The target was a TIGR03618 family F420-dependent PPOX class oxidoreductase from the Terrabacteria group.

Target sequence: MGMANQRSQVVMSPDEVDTFLTQQRSSTVATMGPNGQVHLVAMWYAWLDGHVWLETKAKSQKVVNLRRDPRMSFLVETGHTYDQLRGVSLEGNGVVVDDEKTVWDVCVNVFERYNAPYTEELRPFVELMAKNRVVVRLDVDRVRSWDHRKLGLDPLELGGSTAAFLD

Starting minibinder sequence: GPSLETLHIFMRALIQLGNSDDPDGNALDEKEFERYMGFLKKYFSEEELLKAKDEVSAELKEEAKQ

The predicted pose of the binder on its target:
Amino acid sequence: MGMANQRSQVVMSPDEVDTFLTQQRSSTVATMGPNGQVHLVAMWYAWLDGHVWLETKAKSQKVVNLRRDPRMSFLVETGHTYDQLRGVSLEGNGVVVDDEKTVWDVCVNVFERYNAPYTEELRPFVELMAKNRVVVRLDVDRVRSWDHRKLGLDPLELGGSTAAFLD
Amino acid sequence: GPSLETLHIFMRALIQLGNSDDPDGNALDEKEFERYMGFLKKYFSEEELLKAKDEVSAELKEEAKQ
Repeated sequence: MGMANQRSQVVMSPDEVDTFLTQQRSSTVATMGPNGQVHLVAMWYAWLDGHVWLETKAKSQKVVNLRRDPRMSFLVETGHTYDQLRGVSLEGNGVVVDDEKTVWDVCVNVFERYNAPYTEELRPFVELMAKNRVVVRLDVDRVRSWDHRKLGLDPLELGGSTAAFLD
Repeated sequence: GPSLETLHIFMRALIQLGNSDDPDGNALDEKEFERYMGFLKKYFSEEELLKAKDEVSAELKEEAKQ
């Protein structure tokens, strides 16, 4: 009956993780910075071929970090009340890829996730988006997930000092 | 050349990304932004670009109220 039992109750299945990553928008990405300082950045992401990908500037701090130390964590979460908390946390290694076809496929996926369905009229825009960019494939070693809607609680009211600022 | 519908898609993407020199986030830097605008000016008049910008901005403001 303890929290460990509730934790197993809230774990997402592989299909639920797929749905969640398909539907969510912004992530927090962690890489290992200089002197062991963790670097955090908010990123839009691709969800493609069972992998999280980032498309990012080749000279960005996250790419510099990953070329030195490939460890990478990725988090997407949502919800404001305990009964609605959901999240997926992925731990593993970020592999920097600059293959032209792969960069293109990832950039198209990012474009479609956040802007519009791809059409050939959009090719010049996506080409501009891809210029001077690399992509990062997250090779996952460990998945953690939670969906508190599985607890079956009655809806909780949003309270506390922050509630007035959420619209 | 690209259609007015395509122009609206481009403009929506540009407005949501903004113009920023932050290399680590989603945002376009100033050179990227200028490159996108240079591309658009090959196909659309300044009047068409401004109209699309105003229309998309209004759409985004209305969506934010919901």

All structures and shifts in binding described here were computed predictions, not measurements.

## Round 1: D22A

The predicted consequence of D22A was stronger binding than in the starting design. Asp22, in a binder loop, had only grazed target Lys57, whereas alanine packed against target Trp44. Neighbouring binder Pro23 also settled onto target Ala42, Met43 and Trp44, although binder Asp24 lost its hydrogen bonds to target Gln61 and Lys62, and binder Arg35 stopped packing against target Lys131. A small nonpolar side chain probably suited the tryptophan surface better than a charged one. This variant became the running best.

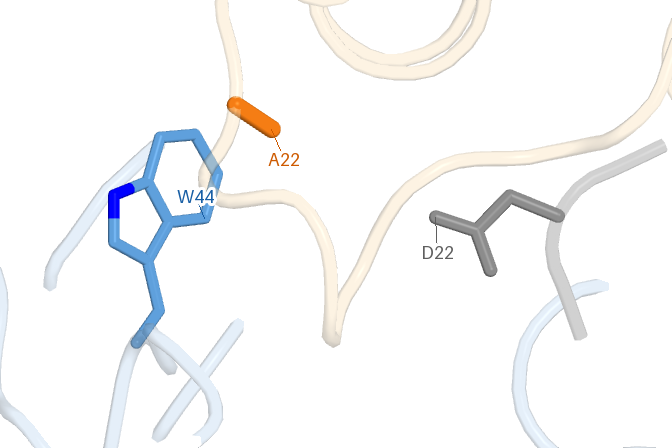
D22A beside target Trp44, with the old binder laid onto the new pose, the old side chain in gray, the new one in orange and the target residue in blue. These views use one predicted model apiece and draw its polar contacts as dashes; a bond that most other predictions lack is treated as absent in the text.

## Round 2: T6L, N26F, D29I, F39Y

With T6L, N26F, D29I and F39Y, predicted affinity fell far below the running best. Binder Thr6 had hydrogen-bonded to target Glu121, and binder Asn26 to the backbone of target Trp44. Binder Asp29 had brushed target Lys57, while binder Phe39 lay against target Pro124, Phe125 and Leu128. The variant could not be placed reliably, so its contacts were unknown. Leucine and phenylalanine side chains cannot make those hydrogen bonds, a plausible cost, but no single change could be blamed.

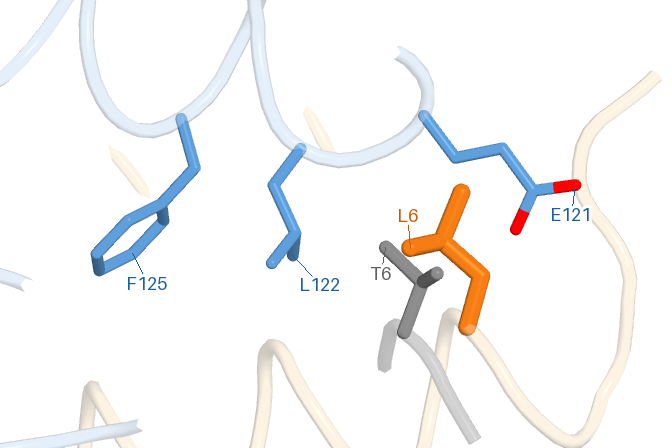
T6L with target Glu121, Leu122 and Phe125.

## Round 3: T6I, G25D, N26L

The variant carrying T6I, G25D and N26L was modelled as a severely compromised binder. Again, no trustworthy pose emerged. Besides replacing the polar side chains of binder Thr6 and Asn26, it removed loop residue Gly25, whose backbone had hydrogen-bonded to that of target Ala42. Glycine allows backbone shapes that other residues find difficult, so aspartate may have distorted the loop.

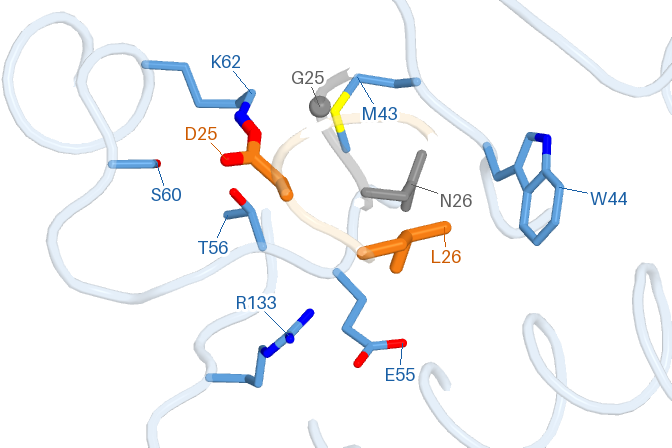
G25D and N26L with surrounding target residues, including Met43, Trp44, Glu55 and Lys62.

## Round 4: F10M

F10M was flagged by the prediction as a possible affinity gain. In the binder's first helix, Phe10 had rested on target Phe125, Leu128 and Met129. Methionine kept the Phe125 contact and exchanged the others for target Leu122, while binder Pro2 slipped off target Glu121. The flexible side chain may have fitted this hydrophobic patch more comfortably than a rigid ring. F10M was carried forward.

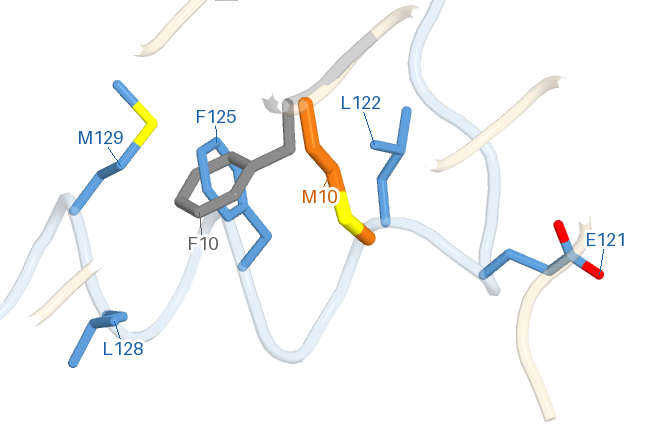
F10M with target Glu121, Leu122, Phe125, Leu128 and Met129.

## Round 5: P2H, T6N, N26Y, R35S

Together, P2H, T6N, N26Y and R35S greatly weakened predicted binding. Binder Tyr26 packed against target Trp44, Glu55 and Val110 but lacked asparagine's hydrogen bond to the Trp44 backbone, and the adjacent bond from binder Gly25 to target Ala42 vanished too. The large ring may have displaced the loop.

Elsewhere, binder Asn6 kept a hydrogen bond to target Glu121, binder Ser3 lost its own, and His2 remained as marginal as the proline it replaced. Binder Ser35 scarcely reached target Leu128, where arginine had packed. None of these changes was kept.

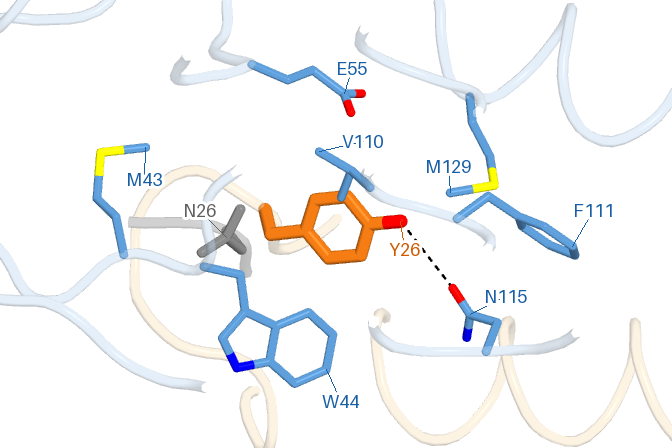
N26Y among target residues including Met43, Trp44, Glu55 and Val110.

## Round 6: L14V, R35E

For L14V with R35E, computed affinity improved on the running best. Binder Leu14 had lacked a steady contact, whereas valine packed against target Phe125. In the binder's second helix, Glu35 retained arginine's contact with target Leu128 and added a salt bridge to target Lys131. Offering that lysine an opposite charge probably helped, though the effect could not be separated from the valine's. Both changes were kept.

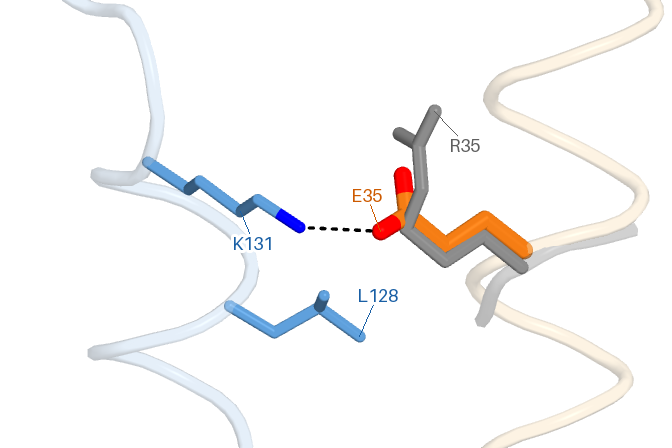
R35E with target Leu128 and Lys131.

## Round 7: I15L, S20G, D24P, Y43L

The variant with I15L, S20G, D24P and Y43L behaved as an improved binder in the prediction. Binder positions 15, 20 and 43 had no consistent target contact before or after, and Pro24 only skimmed target Ala42, much as aspartate had. The new interactions came from unchanged binder Gln16, which packed against target Trp44 and hydrogen-bonded to target Asn115. Glycine and proline may have reshaped the loop and helped indirectly. All four changes entered the running best.

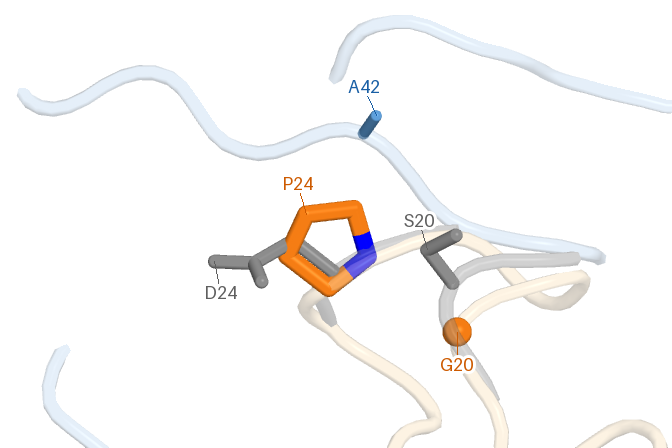
D24P and S20G with target Ala42.

## Round 8: N26F, L28Q

For N26F and L28Q, the prediction flagged a possible large loss of affinity. Binder Phe26 still touched target Trp44, but the hydrogen bond to its backbone and the packing against target Met43 were gone, as was the bond between binder Gly25 and target Ala42. Binder position 28 gave up only a glancing contact with target Arg133. The resemblance to round 5 suggested that an aromatic ring at position 26 disturbed the loop, although neither round tested that alone.

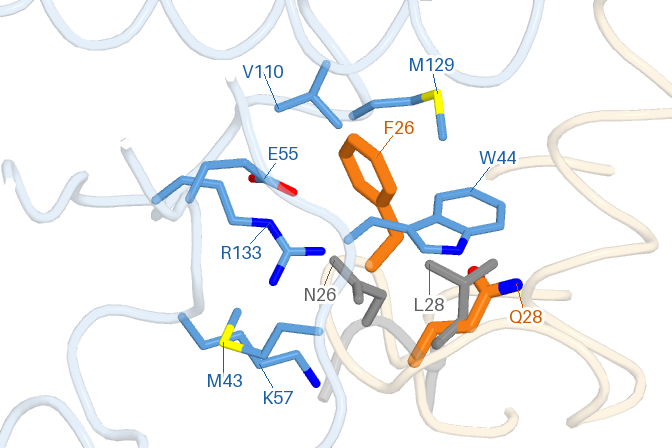
N26F and L28Q with target residues including Met43, Trp44, Glu55 and Arg133.

## Round 9: G18A, D21P, A27R

The computed effect of G18A, D21P and A27R was stronger binding. Binder position 18 still had no steady partner, and loop positions 21 and 27 still only brushed target Trp44 and Lys57, respectively. Binder Gln16, however, gained a hydrogen bond to the backbone of target Tyr114. Alanine favors a helix more than glycine does, and proline restricts a loop, so the changes may have steadied the bound shape. All three were carried forward.

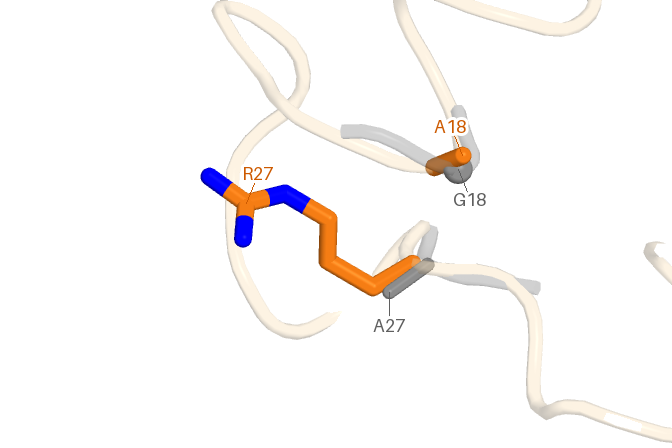
A27R and G18A, with no target residue near enough to be drawn.

## Round 10: N26Q

With N26Q, predicted affinity showed no real departure from the running best. Binder Gln26 preserved the packing and backbone hydrogen bond with target Trp44, lost target Met43 and gained a hydrogen bond to target Glu55. Binder Leu17 also came against Trp44. The longer amide apparently did much the same job as the shorter one, and Asn26 stayed.

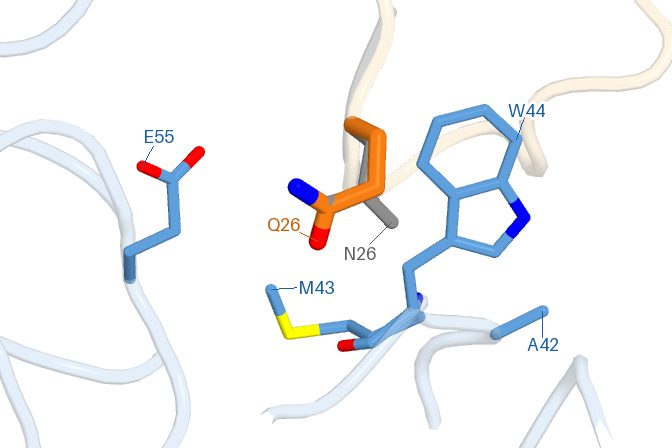
N26Q with target Ala42, Met43, Trp44 and Glu55.

## Round 11: I9H, P23I, F39M

The I9H, P23I and F39M variant was predicted to be a much poorer binder. Binder Ile9 had nestled among target Phe111, Ala116 and Leu122, but the more polar histidine reached only Ala116. Binder Ile23 kept target Trp44 while losing proline's contacts with Ala42 and Met43, and binder Gln16, Ala22 and Asn26 also shed interactions. Binder Met39 retained phenylalanine's partners, and binder Tyr36 gained target Phe125. Positions 9 and 23 therefore seemed the likelier sources of the decline.

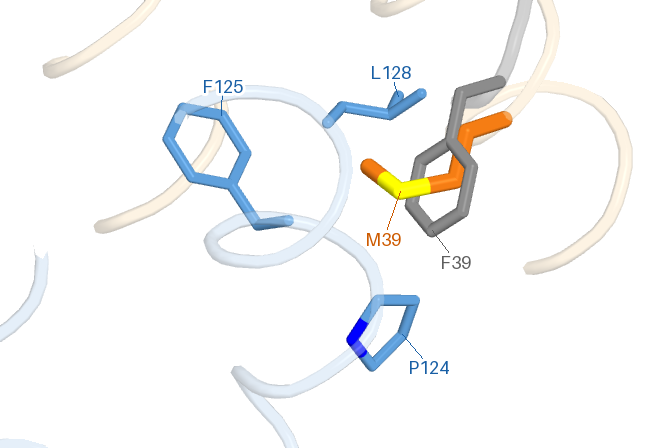
F39M with target Pro124, Phe125 and Leu128.

## Round 12: S3H, N26L, Y36V

The modelled consequence of S3H, N26L and Y36V was much weaker binding. Binder His3 lost serine's hydrogen bonds to target Glu121. Binder Leu26 still packed against target Met43 and Trp44 but made no hydrogen bond, and binder Gly25 again lost its bond to target Ala42. Binder Val36, like tyrosine, touched target Leu128 and Met129. New contacts elsewhere, including binder Leu40 against target Phe125, apparently could not make up for the missing polar anchors.

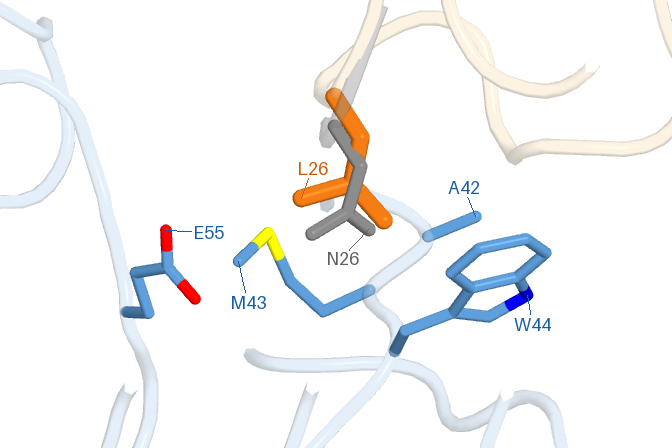
N26L with target Ala42, Met43, Trp44 and Glu55.

## Round 13: Q16L, R27K

With Q16L and R27K, expected affinity declined from the running best. Binder Leu16 stayed against target Trp44 but could not reproduce glutamine's hydrogen bonds to target Asn115 and the Tyr114 backbone. Binder position 27 kept both its positive charge and its faint contact with target Lys57, so the lost amide was the more probable cause.

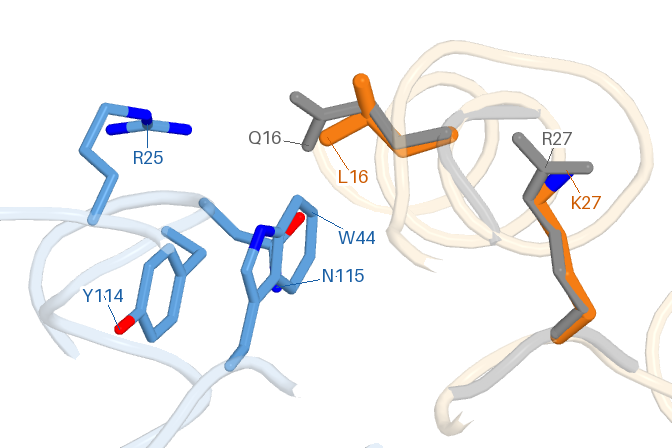
Q16L and R27K with target Arg25, Trp44, Tyr114 and Asn115.

## Round 14: M10V, Q16R, N26D, Y36R

The variant combining M10V, Q16R, N26D and Y36R behaved as a far weaker binder in the prediction. Binder Arg16 lost glutamine's contacts and sat near target Arg25, while binder Arg36 kept tyrosine's packing but approached target Arg133. Both placements brought positive charges together and may have been repulsive. Binder Val10 and Thr6 no longer reached target Leu122. Binder Asp26 retained asparagine's contacts, so this round did not show whether aspartate itself was tolerated.

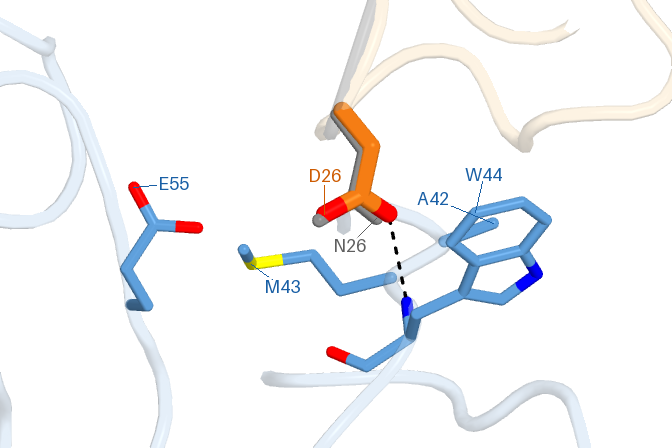
N26D with target Ala42, Met43, Trp44 and Glu55.

## Round 15: A22L

A22L was flagged as a possible loss in computed affinity. Leucine packed against target Trp44 just as alanine had, so the contacts did not explain the result. Since alanine had also outperformed aspartate, this binder loop position may simply have favored a small side chain.

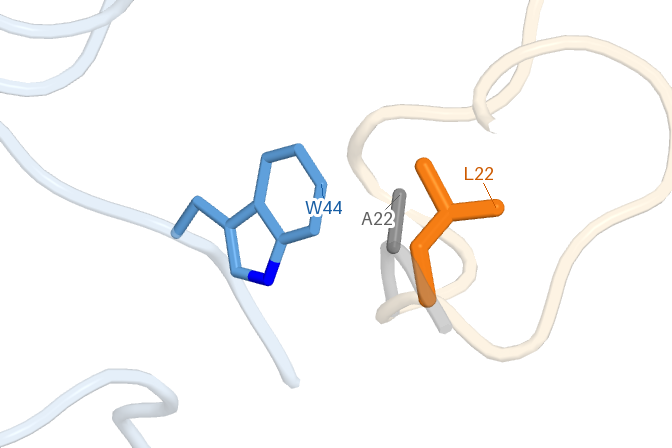
A22L beside target Trp44.

## Round 16: P2H, P23M, E32I

Combining P2H, P23M and E32I sharply weakened predicted binding. Glu32, in the binder's second helix, had formed salt bridges with target Lys57 and Arg133, which uncharged isoleucine hardly touched. Binder His2 lost proline's packing against target Glu121. Binder Met23 kept target Ala42, Met43 and Trp44 and added Ser26. The lost charge pairing was the most evident explanation, though it was not isolated.

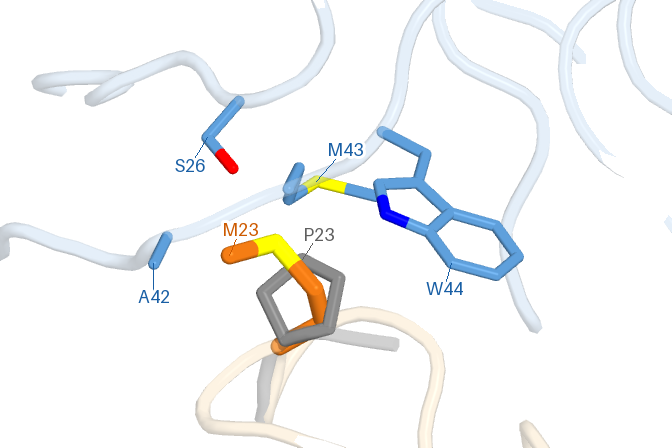
P23M with target Ser26, Ala42, Met43 and Trp44.

## Round 17: A22R, P23M

For A22R with P23M, modelled affinity fell below the running best. Binder Arg22 traded packing against target Trp44 for a hydrogen bond from its own backbone to target Ser26. Binder Met23 touched only target Trp44, losing Ala42 and Met43. Methionine had kept those partners in round 16, which suggested that its fit depended on the accompanying changes.

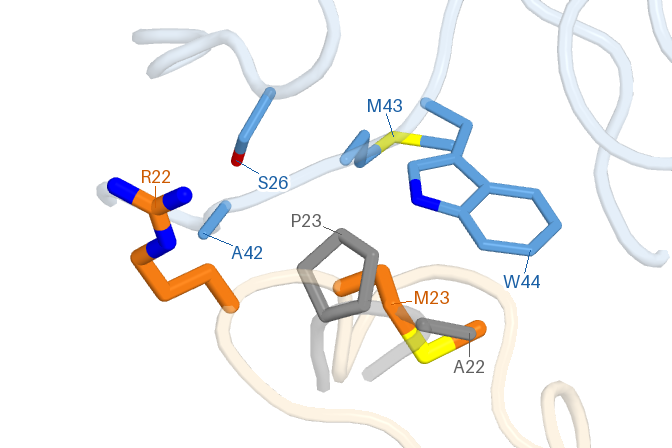
P23M and A22R with target Ser26, Ala42, Met43 and Trp44.

## The resulting design and the target's preferences

The overall best was the design from round 9, carrying F10M, L14V, I15L, G18A, S20G, D21P, D22A, D24P, A27R, R35E and Y43L. It was predicted to bind far better than the starting design, with a confidently modelled interface.

Final sequence: GPSLETLHIMMRAVLQLANGPAPPGNRLDEKEFEEYMGFLKKLFSEEELLKAKDEVSAELKEEAKQ

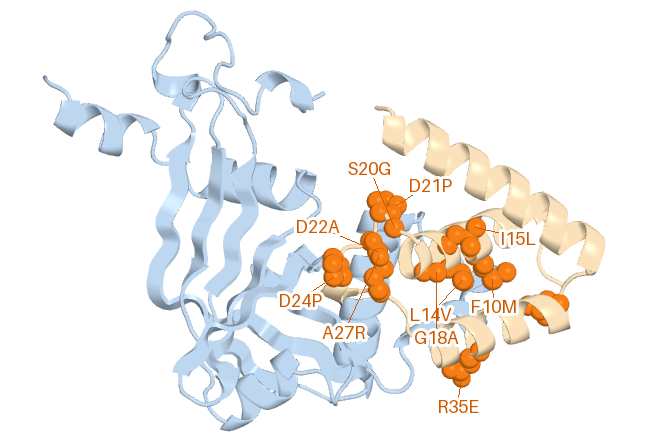
The whole final complex, with the target in pale blue, the binder in pale orange and side chains that differ from the start as orange spheres.

The predictions favored hydrophobic cover for the target's Leu122, Phe125 and Leu128 patch, supplied by binder Ile9, Met10, Ala13, Val14, Tyr36 and Phe39, with methionine preferred to phenylalanine at position 10. Polar partners surrounded it: binder Ser3 and Thr6 for target Glu121, and binder Gln16 for target Tyr114 and Asn115. Acidic side chains at binder positions 29, 32 and 35 complemented the target's positive Lys57, Lys131 and Arg133.

Along target Ala42 to Trp44, the predictions favored a close-fitting binder loop with a small Ala22, Pro23, Gly25 and an amide, asparagine or glutamine, at position 26. They argued against extra bulk at binder position 22. On the less direct evidence of combined changes, they also argued against hydrophobic or aromatic residues at binder position 26, arginine at 16 or 36, histidine at 9, and removing the hydrogen bonds or salt bridges made by binder positions 3, 6, 16 and 32.